# Mutating an antibody Fv against an XRE family regulator

The target is an XRE family transcriptional regulator from Bacillales.

Target sequence: MRKIRNNLKSLLESKGWEQKKLSEVTGIREATISDMCRNINKMYSRQVLEKIADALEIDDINKIIEIENG

Starting Fv, numbered sequentially along each chain: VH: EVQLVESGGGLVQPGGSLRLSCAASGFTFGSAIMHWVRQAPGKGLEWVASIWTQGGSTSYADSVKGRFTISADTSKNTAYLQMNSLRAEDTAVYYCARIDGDGSLLYGYPYAFDYWGQGTLVTVSS VL: DIQMTQSPSSLSASVGDRVTITCRASQSVLKFLAWYQQKPGKAPKLLIYSATRLQSGVPSRFSGSRSGTDFTLTISSLQPEDFATYYCQQLYSYPYTFGQGTKVEIK

The predicted pose of the binder on its target:
């Protein structure tokens, strides 16, 4: 069964950023960022994804969220 | 109108202590990131310390770690820099500055020091 | 620590000249780069944030550009009030380091 997961934890690690830094830059609550890094969200806000993409300079949504074959 | 007003500068002997204050108005202090930047006479700008007022997270330049402590009192809209074990090389004008963290500015917001105080002079001399 | 190298250290120019100041980061800082103007005895003033975004109230003759880790501040037609010292700053990671500054003087 295909699943959706996000890559936020690995993206932050590759930038050398703590979750707090992303929160400072984007205004997204730290709790939301933490939940994303743990891949426990059932929904992703369009606004949250747009803020992350802008802050990390990502033009390909598949770098943030992707379909994973189970 | 955003205002930042530093105070507490003065003449102090090496090894002494001084506390700087940065009184803020005209914005939501409790969501801001407050910064201290110093400039030695005739020299460039040097970032010193930052505090995220919402969570209390702090960062320091290596040159001041263990000697300086940044803090904030959201009930007074004031950031502080406690400077201990002062050295001659700490002589500078000390500016406070902010990054606006107001949630109403989430898109296109300046992540930069958009407002600065006018500075307070600290002189460390024998 | 990310080093920010500005060039030139100083320049002389006439009113009306196009002025270009460069800043190189020692590693990627993405768009987290600001430019400031400082006049003697005054606090710095933000000109450009996010490498290319003009701060509110700053004249449109100021612009910023980015190519990789190289950043440029351009003044398209220098005015008498533009004689000052200019600093870049990276805001990608602590410590939030500044360039050494560029003094723009009247010729």
């Amino acid at each position: 069964m295909r699943k959706i997961r996000n890559n936020l934890k690995s993206l932050l690690e590759s930038k050398g950023w703590e979750q707090k830094k992303l929160s400072e830059v984007t205004g997204i609550r730290e709790a939301t960022i933490s939940d994303m890094c743990r891949n426990i969200n059932k929904m992703y806000s369009r606004q949250v994804l747009e803020k992350i993409a802008d802050a990390l300079e990502i033009d390909d949504i598949n770098k943030i969220i992707e379909i994973e074959n189970g | 109108e955003v205002q930042l007003v530093e105070s507490g500068g003065g003449l102090v002997q090496p090894g002494g202590s001084l506390r700087l204050s940065c009184a803020a108005s005209g914005f939501t202090f409790g969501s801001a990131i407050m910064h201290w930047v110093r400039q030695a006479p005739g020299k460039g700008l040097e970032w010193v310390a930052s505090i995220w007022t919402q969570g209390g997270s702090t960062s320091y330049a290596d040159s001041v770690k263990g000697r300086f402590t940044i803090s904030a009192d959201t009930s007074k809209n004031t950031a502080y820099l406690q400077m201990n074990s002062l050295r001659a090389e700490d002589t500078a004008v000390y500016y406070c500055a902010r990054i606006d963290g107001d949630g109403s500015l989430l898109y296109g917001y300046p992540y930069a020091f958009d407002y600065w105080g006018q500075g307070t002079l600290v002189t460390v001399s024998s | 620590d990310i080093q920010m190298t500005q060039s030139p250290s100083s320049l002389s120019a006439s009113v009306g000249d196009r002025v270009t100041i460069t800043c190189r980061a020692s590693q990627s800082v993405l768009k987290f780069l600001a430019w400031y103007q400082q006049k003697p005895g005054k606090a710095p003033k933000l000109l450009i944030y996010s490498a290319t975004r003009l701060q509110s109230g700053v004249p449109s003759r100021f612009s910023g550009s980015r190519s990789g880790t190289d950043f440029t501040l351009t003044i398209s037609s220098l005015q008498p009030e533009d004689f000052a010292t200019y600093y870049c700053q990276q805001l990608y990671s602590y410590p939030y380091t500044f360039g050494q500054g560029t003094k723009v003087e009247i010729k």

All structures and binding changes here are computed predictions, not experimental observations.

## Design 1: VH Y111→L

Problem: VH Y111 hydrogen-bonds to target K21 and E24 and rests against E24 and V25. What does leucine do here?

Solution: It is predicted to diminish binding sharply, leaving no reliable binding pose. Leucine is hydrophobic but lacks the ring and hydroxyl that probably suit this partly charged patch.

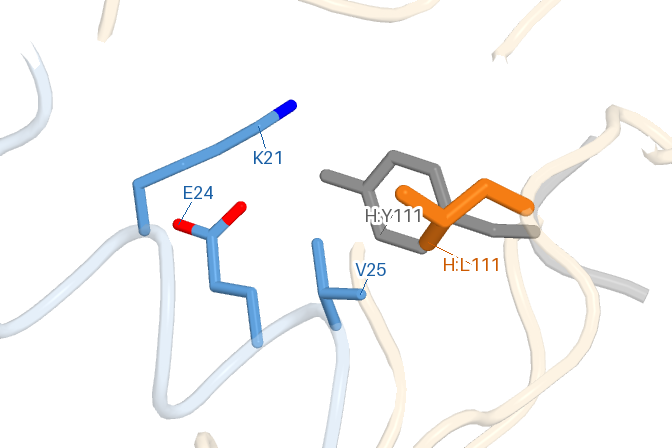
VH Y111→L on the earlier pose, with the old side chain gray, the new one orange and target K21, E24 and V25 blue. Each close-up shows one of several predicted models, with close polar atoms joined by dashes; the discussion ignores those that don't recur across predictions.

## Design 2: VH L106→R

Problem: VH L106 lies against target K51. How does arginine compare?

Solution: Predicted binding is about the same, so the baseline stays. Arginine only brushes target T26, and VH W52 loses touch with target E30. Neither original contact appears essential.

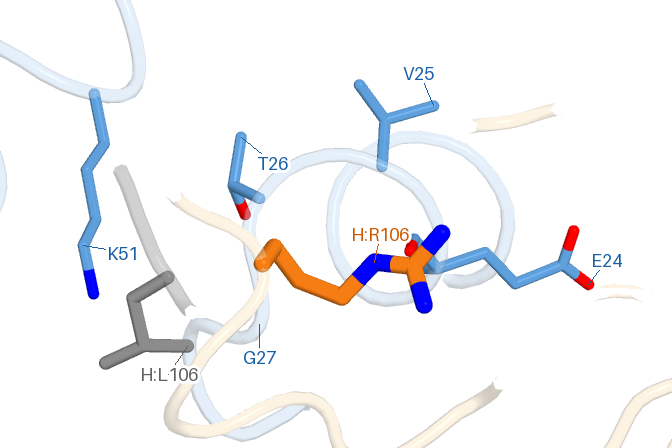
VH L106→R near target T26 and K51.

## Design 3: VL Y94→F

Problem: VL Y94 just grazes target E24. What happens without its hydroxyl?

Solution: The mutation is predicted to diminish binding greatly, and the Fv's placement becomes uncertain. So light a contact hardly explains this, though the hydroxyl may offer a polar partner to E24.

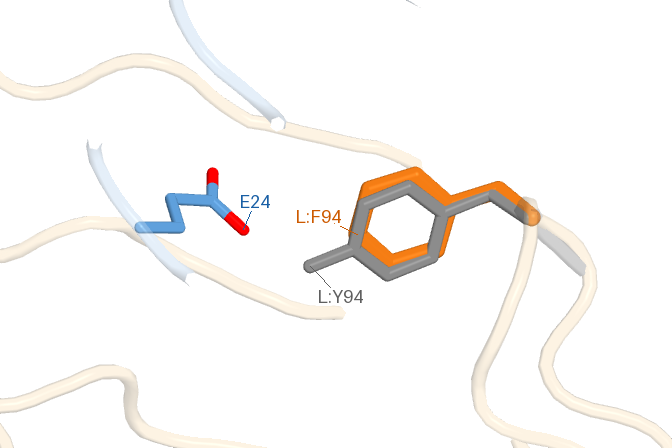
VL Y94→F on the earlier pose, beside target E24.

## Design 4: VH I33→K

Problem: VH I33 sits against target E24. How does lysine fare beside this acid?

Solution: Expected binding falls steeply, and no dependable complex emerges. Opposite charges can attract, but lysine may be too long for this spot or too costly to bury.

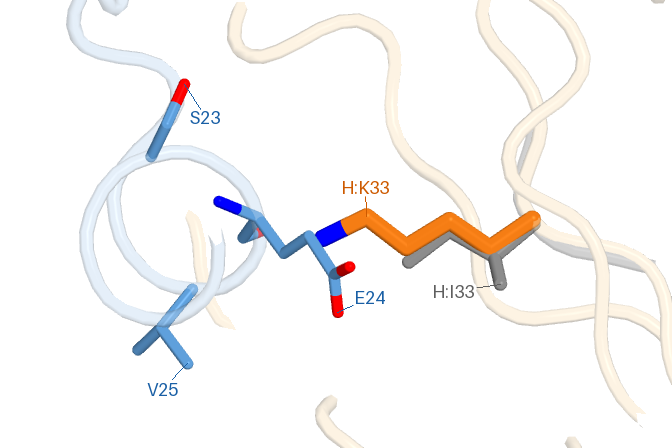
VH I33→K on the earlier pose, near target S23, E24 and V25.

## Design 5: VH S104→R

Problem: VH S104, in CDR-H3, has no consistent target contact. What does arginine change?

Solution: Arginine is predicted to boost binding, and this design becomes the baseline. It hydrogen-bonds to the backbone of target E24 and lies along E24 and G27. Its length probably lets it reach a helix end that serine cannot.

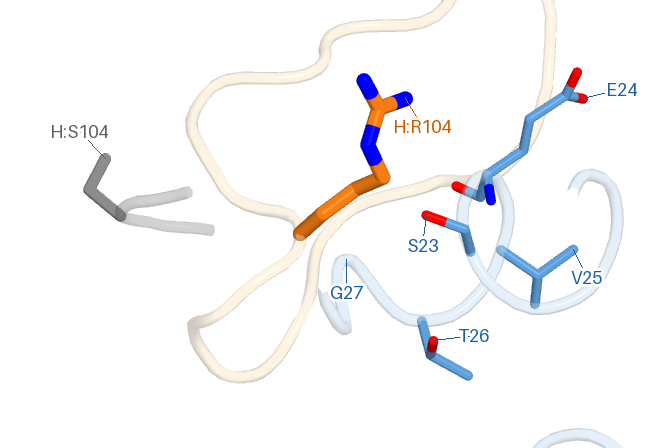
VH S104→R near target E24 and G27, with the old binder overlaid on the new pose.

## Design 6: VH Y111→K

Problem: VH Y111 still engages target K21, E24 and V25. What follows from lysine?

Solution: A large drop in binding is predicted, with no trustworthy pose. Lysine could pair with E24, but it may also repel K21, and it lacks a ring to cover V25.

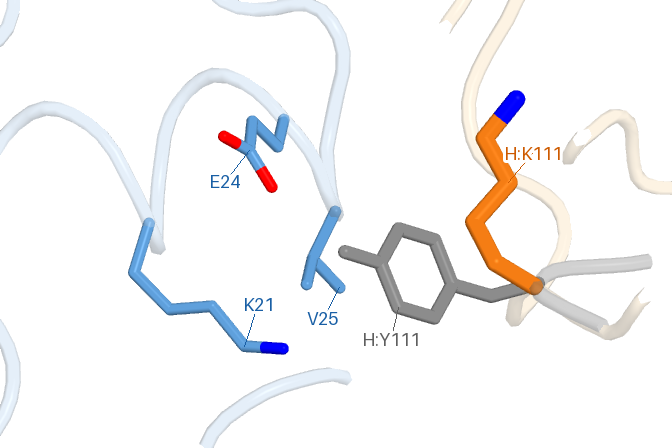
VH Y111→K on the earlier pose, with target K21, E24 and V25.

## Design 7: VH L105→Q

Problem: VH L105 touches target G27, and its backbone hydrogen-bonds to target K51. What is the effect of glutamine?

Solution: Modelled binding changes little, and leucine stays. Glutamine keeps these contacts and adds a hydrogen bond to the G27 backbone, whose benefit may be offset by the cost of shedding water.

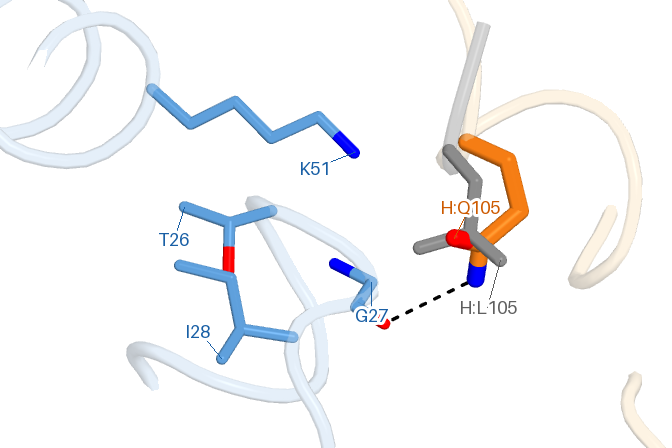
VH L105→Q near target G27 and K51.

## Design 8: VH R104→Y

Problem: VH R104 hydrogen-bonds to the backbone of target E24 and contacts E24 and G27. How does tyrosine compare?

Solution: Tyrosine is predicted to diminish binding severely, and the pose is no longer well defined. Since little serine is tolerated here, the rigid ring probably fits badly, beyond merely losing arginine's contacts.

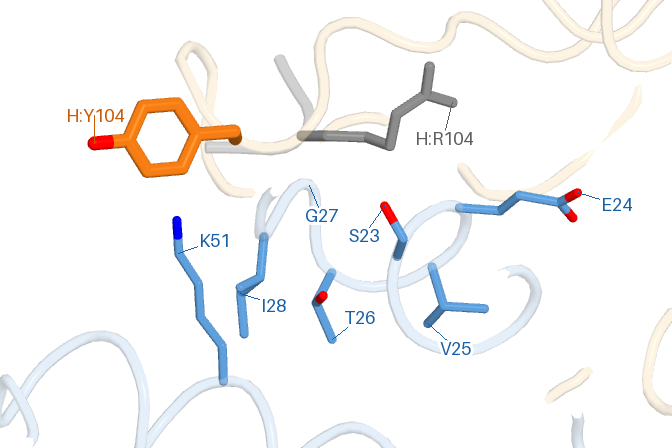
VH R104→Y near target E24 and G27.

## Design 9: VH W52→E

Problem: VH W52 spreads across target K20, S23, E24 and E30. What does glutamate bring?

Solution: Predicted binding diminishes. Glutamate sits close to the like charges of target E24 and E30, and VH R104 loses its hold on E24. Repulsion and the loss of a broad ring probably both contribute.

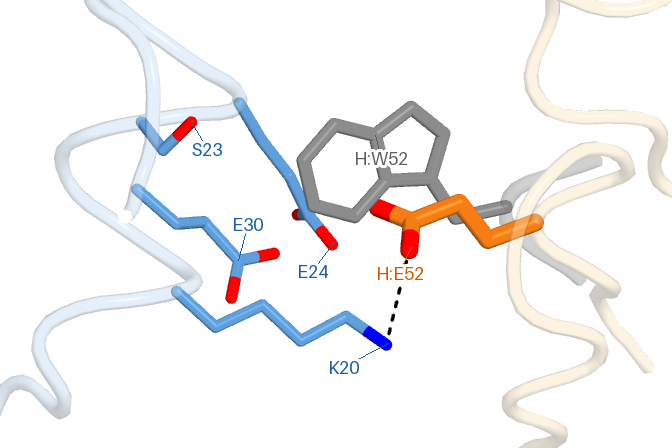
VH W52→E with target K20, S23, E24 and E30.

## Design 10: VL L30→F

Problem: VL L30 nestles against target L56 and E57. What does an aromatic ring do here?

Solution: Phenylalanine is predicted to diminish binding markedly, without yielding a credible pose. Both side chains are hydrophobic, so shape or bulk is the likelier cause.

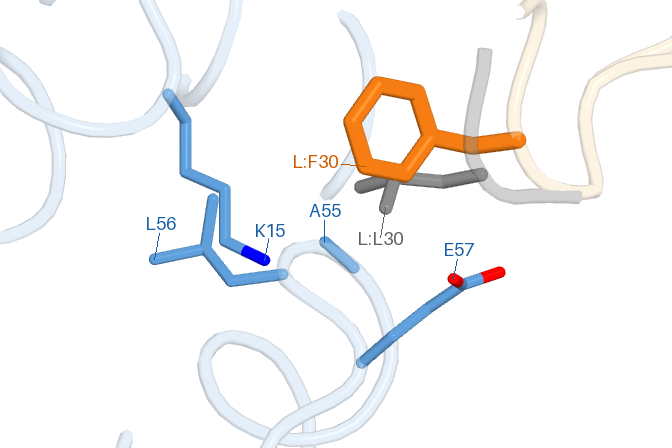
VL L30→F near target L56 and E57.

## Design 11: VH Y111→G

Problem: Glycine removes the VH Y111 side chain that meets target K21, E24 and V25. What results?

Solution: Computed binding plunges, and the arrangement of the complex is unresolved. Glycine probably leaves a gap and may also loosen CDR-H3.

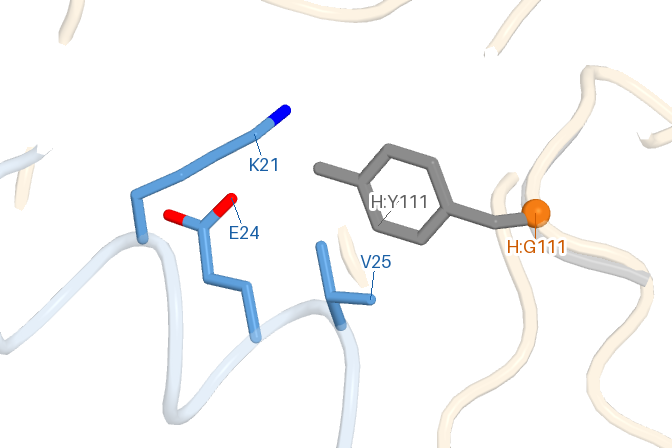
VH Y111→G on the earlier pose, with target K21, E24 and V25.

## Design 12: VH Y111→T

Problem: VH Y111 hydrogen-bonds to target K21 and E24. How does threonine, which also carries a hydroxyl, perform?

Solution: It is predicted to diminish binding greatly, again with no firm pose. Its hydroxyl probably sits too near the backbone to reach the same partners.

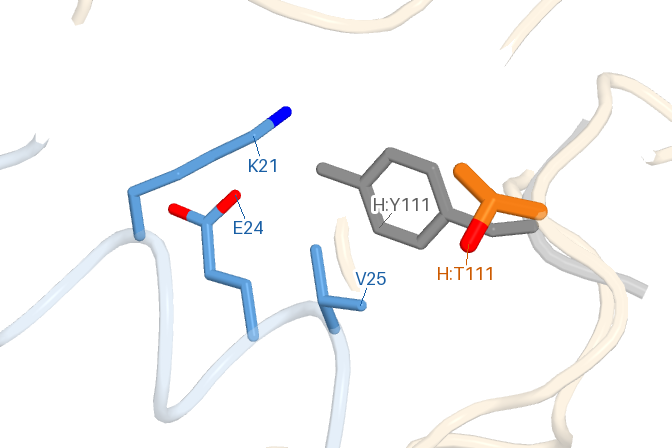
VH Y111→T on the earlier pose, with target K21, E24 and V25.

## Design 13: VL L30→Y

Problem: VL L30 contacts target L56 and E57. What about a ring with a polar tip?

Solution: A steep loss of binding is predicted, and the Fv finds no convincing placement. Tyrosine fares like phenylalanine, suggesting that this site accommodates rings poorly.

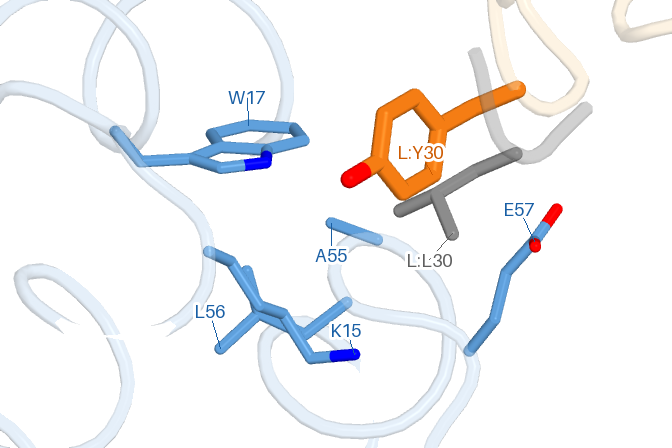
VL L30→Y near target L56 and E57.

## Design 14: VL Y92→V

Problem: VL Y92 leans on target W17 and hydrogen-bonds to the K15 backbone, while its own backbone bonds to W17 and K21. What does valine do?

Solution: Valine is predicted to diminish binding heavily, leaving the pose in doubt. Backbone bonds could in principle survive, so the missing ring and hydroxyl are the likely cause.

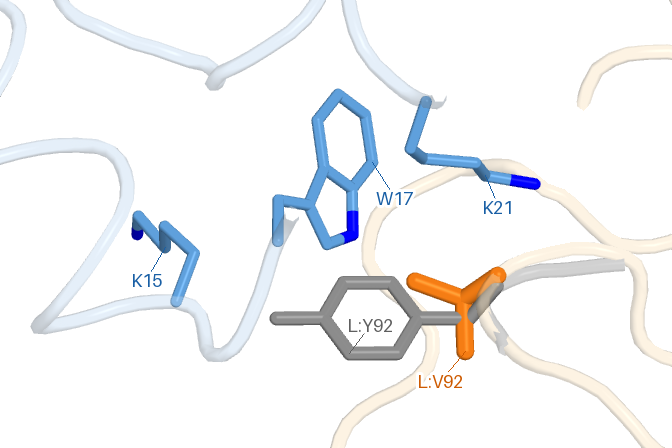
VL Y92→V with target K15, W17 and K21.

## Design 15: VH T53→L

Problem: VH T53, in CDR-H2, makes no lasting contact with the target. What is the effect of leucine?

Solution: The mutation is predicted to boost binding and joins the baseline. Leucine makes no steady contact either, but the VH G55 backbone now hydrogen-bonds to target K20, while VH S57 gives up its bond to K20. The loop may shift favorably, though this exchange alone does not explain the gain.

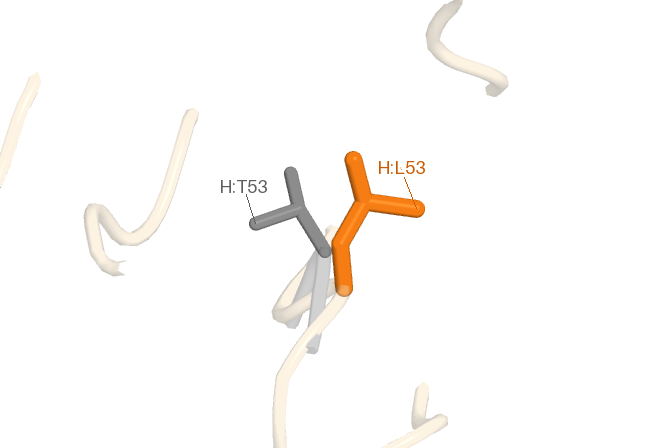
VH T53→L, with no target residue close enough to draw.

## Design 16: VL F32→Y

Problem: VL F32 fits against target W17, V25 and A55. What does adding a hydroxyl do?

Solution: Predicted binding gets a boost, and tyrosine is carried forward. The ring keeps its contacts and the hydroxyl bonds to the A55 backbone, probably explaining the gain. Elsewhere, VH R104 now touches target T26, and VL K31 sits less snugly against target D54.

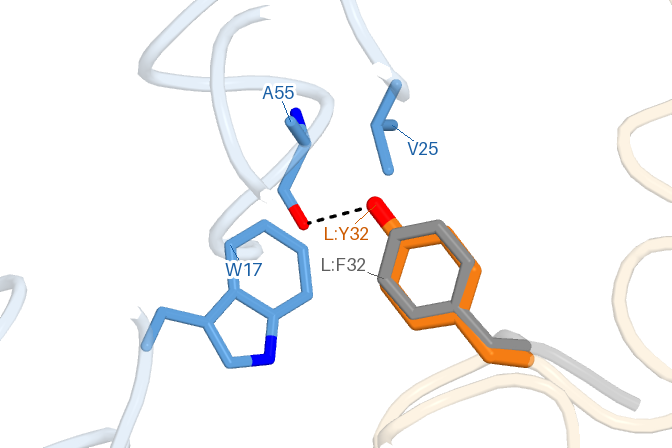
VL F32→Y with target W17, V25 and A55.

## Design 17: VH Y111→L

Problem: In this baseline, VH Y111 retains its contacts with target K21, E24 and V25. How does leucine fare in this setting?

Solution: Leucine is predicted to diminish binding, so tyrosine stays. The hydrogen bonds vanish and leucine merely skims K21 and V25. VH W52 also loses contact with target K20, and VH R104 with T26 and G27. The penalty is milder than in design 1, perhaps because the accumulated mutations help hold the complex together.

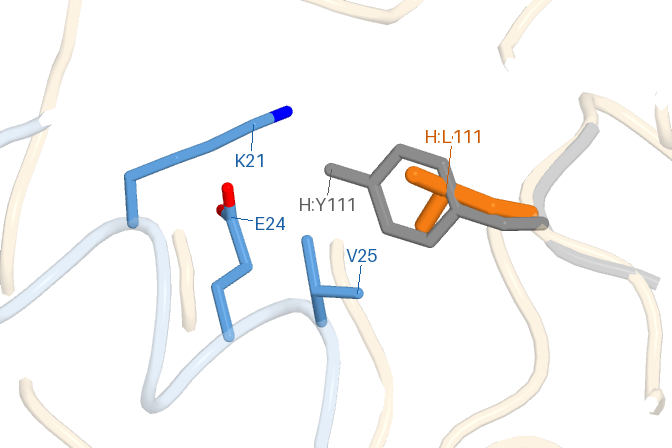
VH Y111→L with target K21, E24 and V25.

## The resulting Fv

Design 16 is the best overall, carrying VH T53→L/S104→R and VL F32→Y. It is predicted to bind far better than the starting Fv, with moderate confidence in the modelled interface.

Final sequence: VH: EVQLVESGGGLVQPGGSLRLSCAASGFTFGSAIMHWVRQAPGKGLEWVASIWLQGGSTSYADSVKGRFTISADTSKNTAYLQMNSLRAEDTAVYYCARIDGDGRLLYGYPYAFDYWGQGTLVTVSS VL: DIQMTQSPSSLSASVGDRVTITCRASQSVLKYLAWYQQKPGKAPKLLIYSATRLQSGVPSRFSGSRSGTDFTLTISSLQPEDFATYYCQQLYSYPYTFGQGTKVEIK

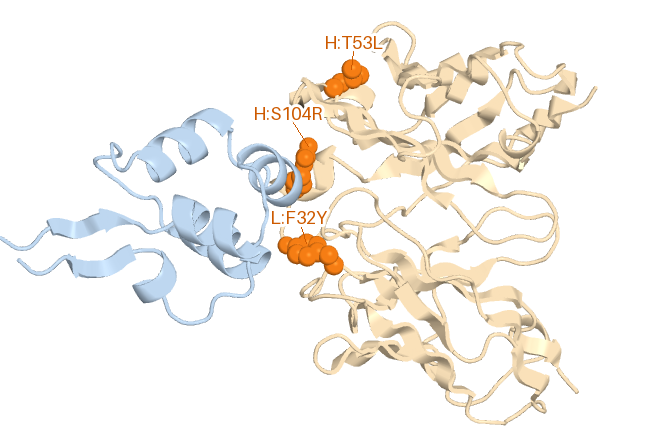
The final complex, with the target pale blue, the binder pale orange and mutated side chains as orange spheres.

## What the predictions favor

The interface centers on target K21, E24 and V25, where the predictions favor tyrosines that combine a broad ring with a hydrogen-bonding tip. VH Y111 outperforms leucine, lysine, glycine and threonine. VL Y94, which hydrogen-bonds to E24 in the final model, outperforms phenylalanine. Around target W17, tyrosine is also favored at VL 92 and VL 32, where the hydroxyls reach the target backbone at K15 and A55 respectively.

At the helix end around target E24 to G27, long, flexible arginine is preferred at VH 104. Tryptophan suits VH 52, across target K20, S23 and E24, and leucine at VH 53 appears to help indirectly. Aliphatic side chains are favored at VH 33, against target E24, and VL 30, against target L56 and E57. VL K31 and VL R66 form salt bridges with target D54 and E57 respectively, though neither is tested by mutation. VH 105 and VH 106 tolerate the replacements tried.

The predictions argue against rings at VL 30 or VH 104, an acid at VH 52, and lysine at VH 33 or VH 111, even with an opposite charge nearby on the target.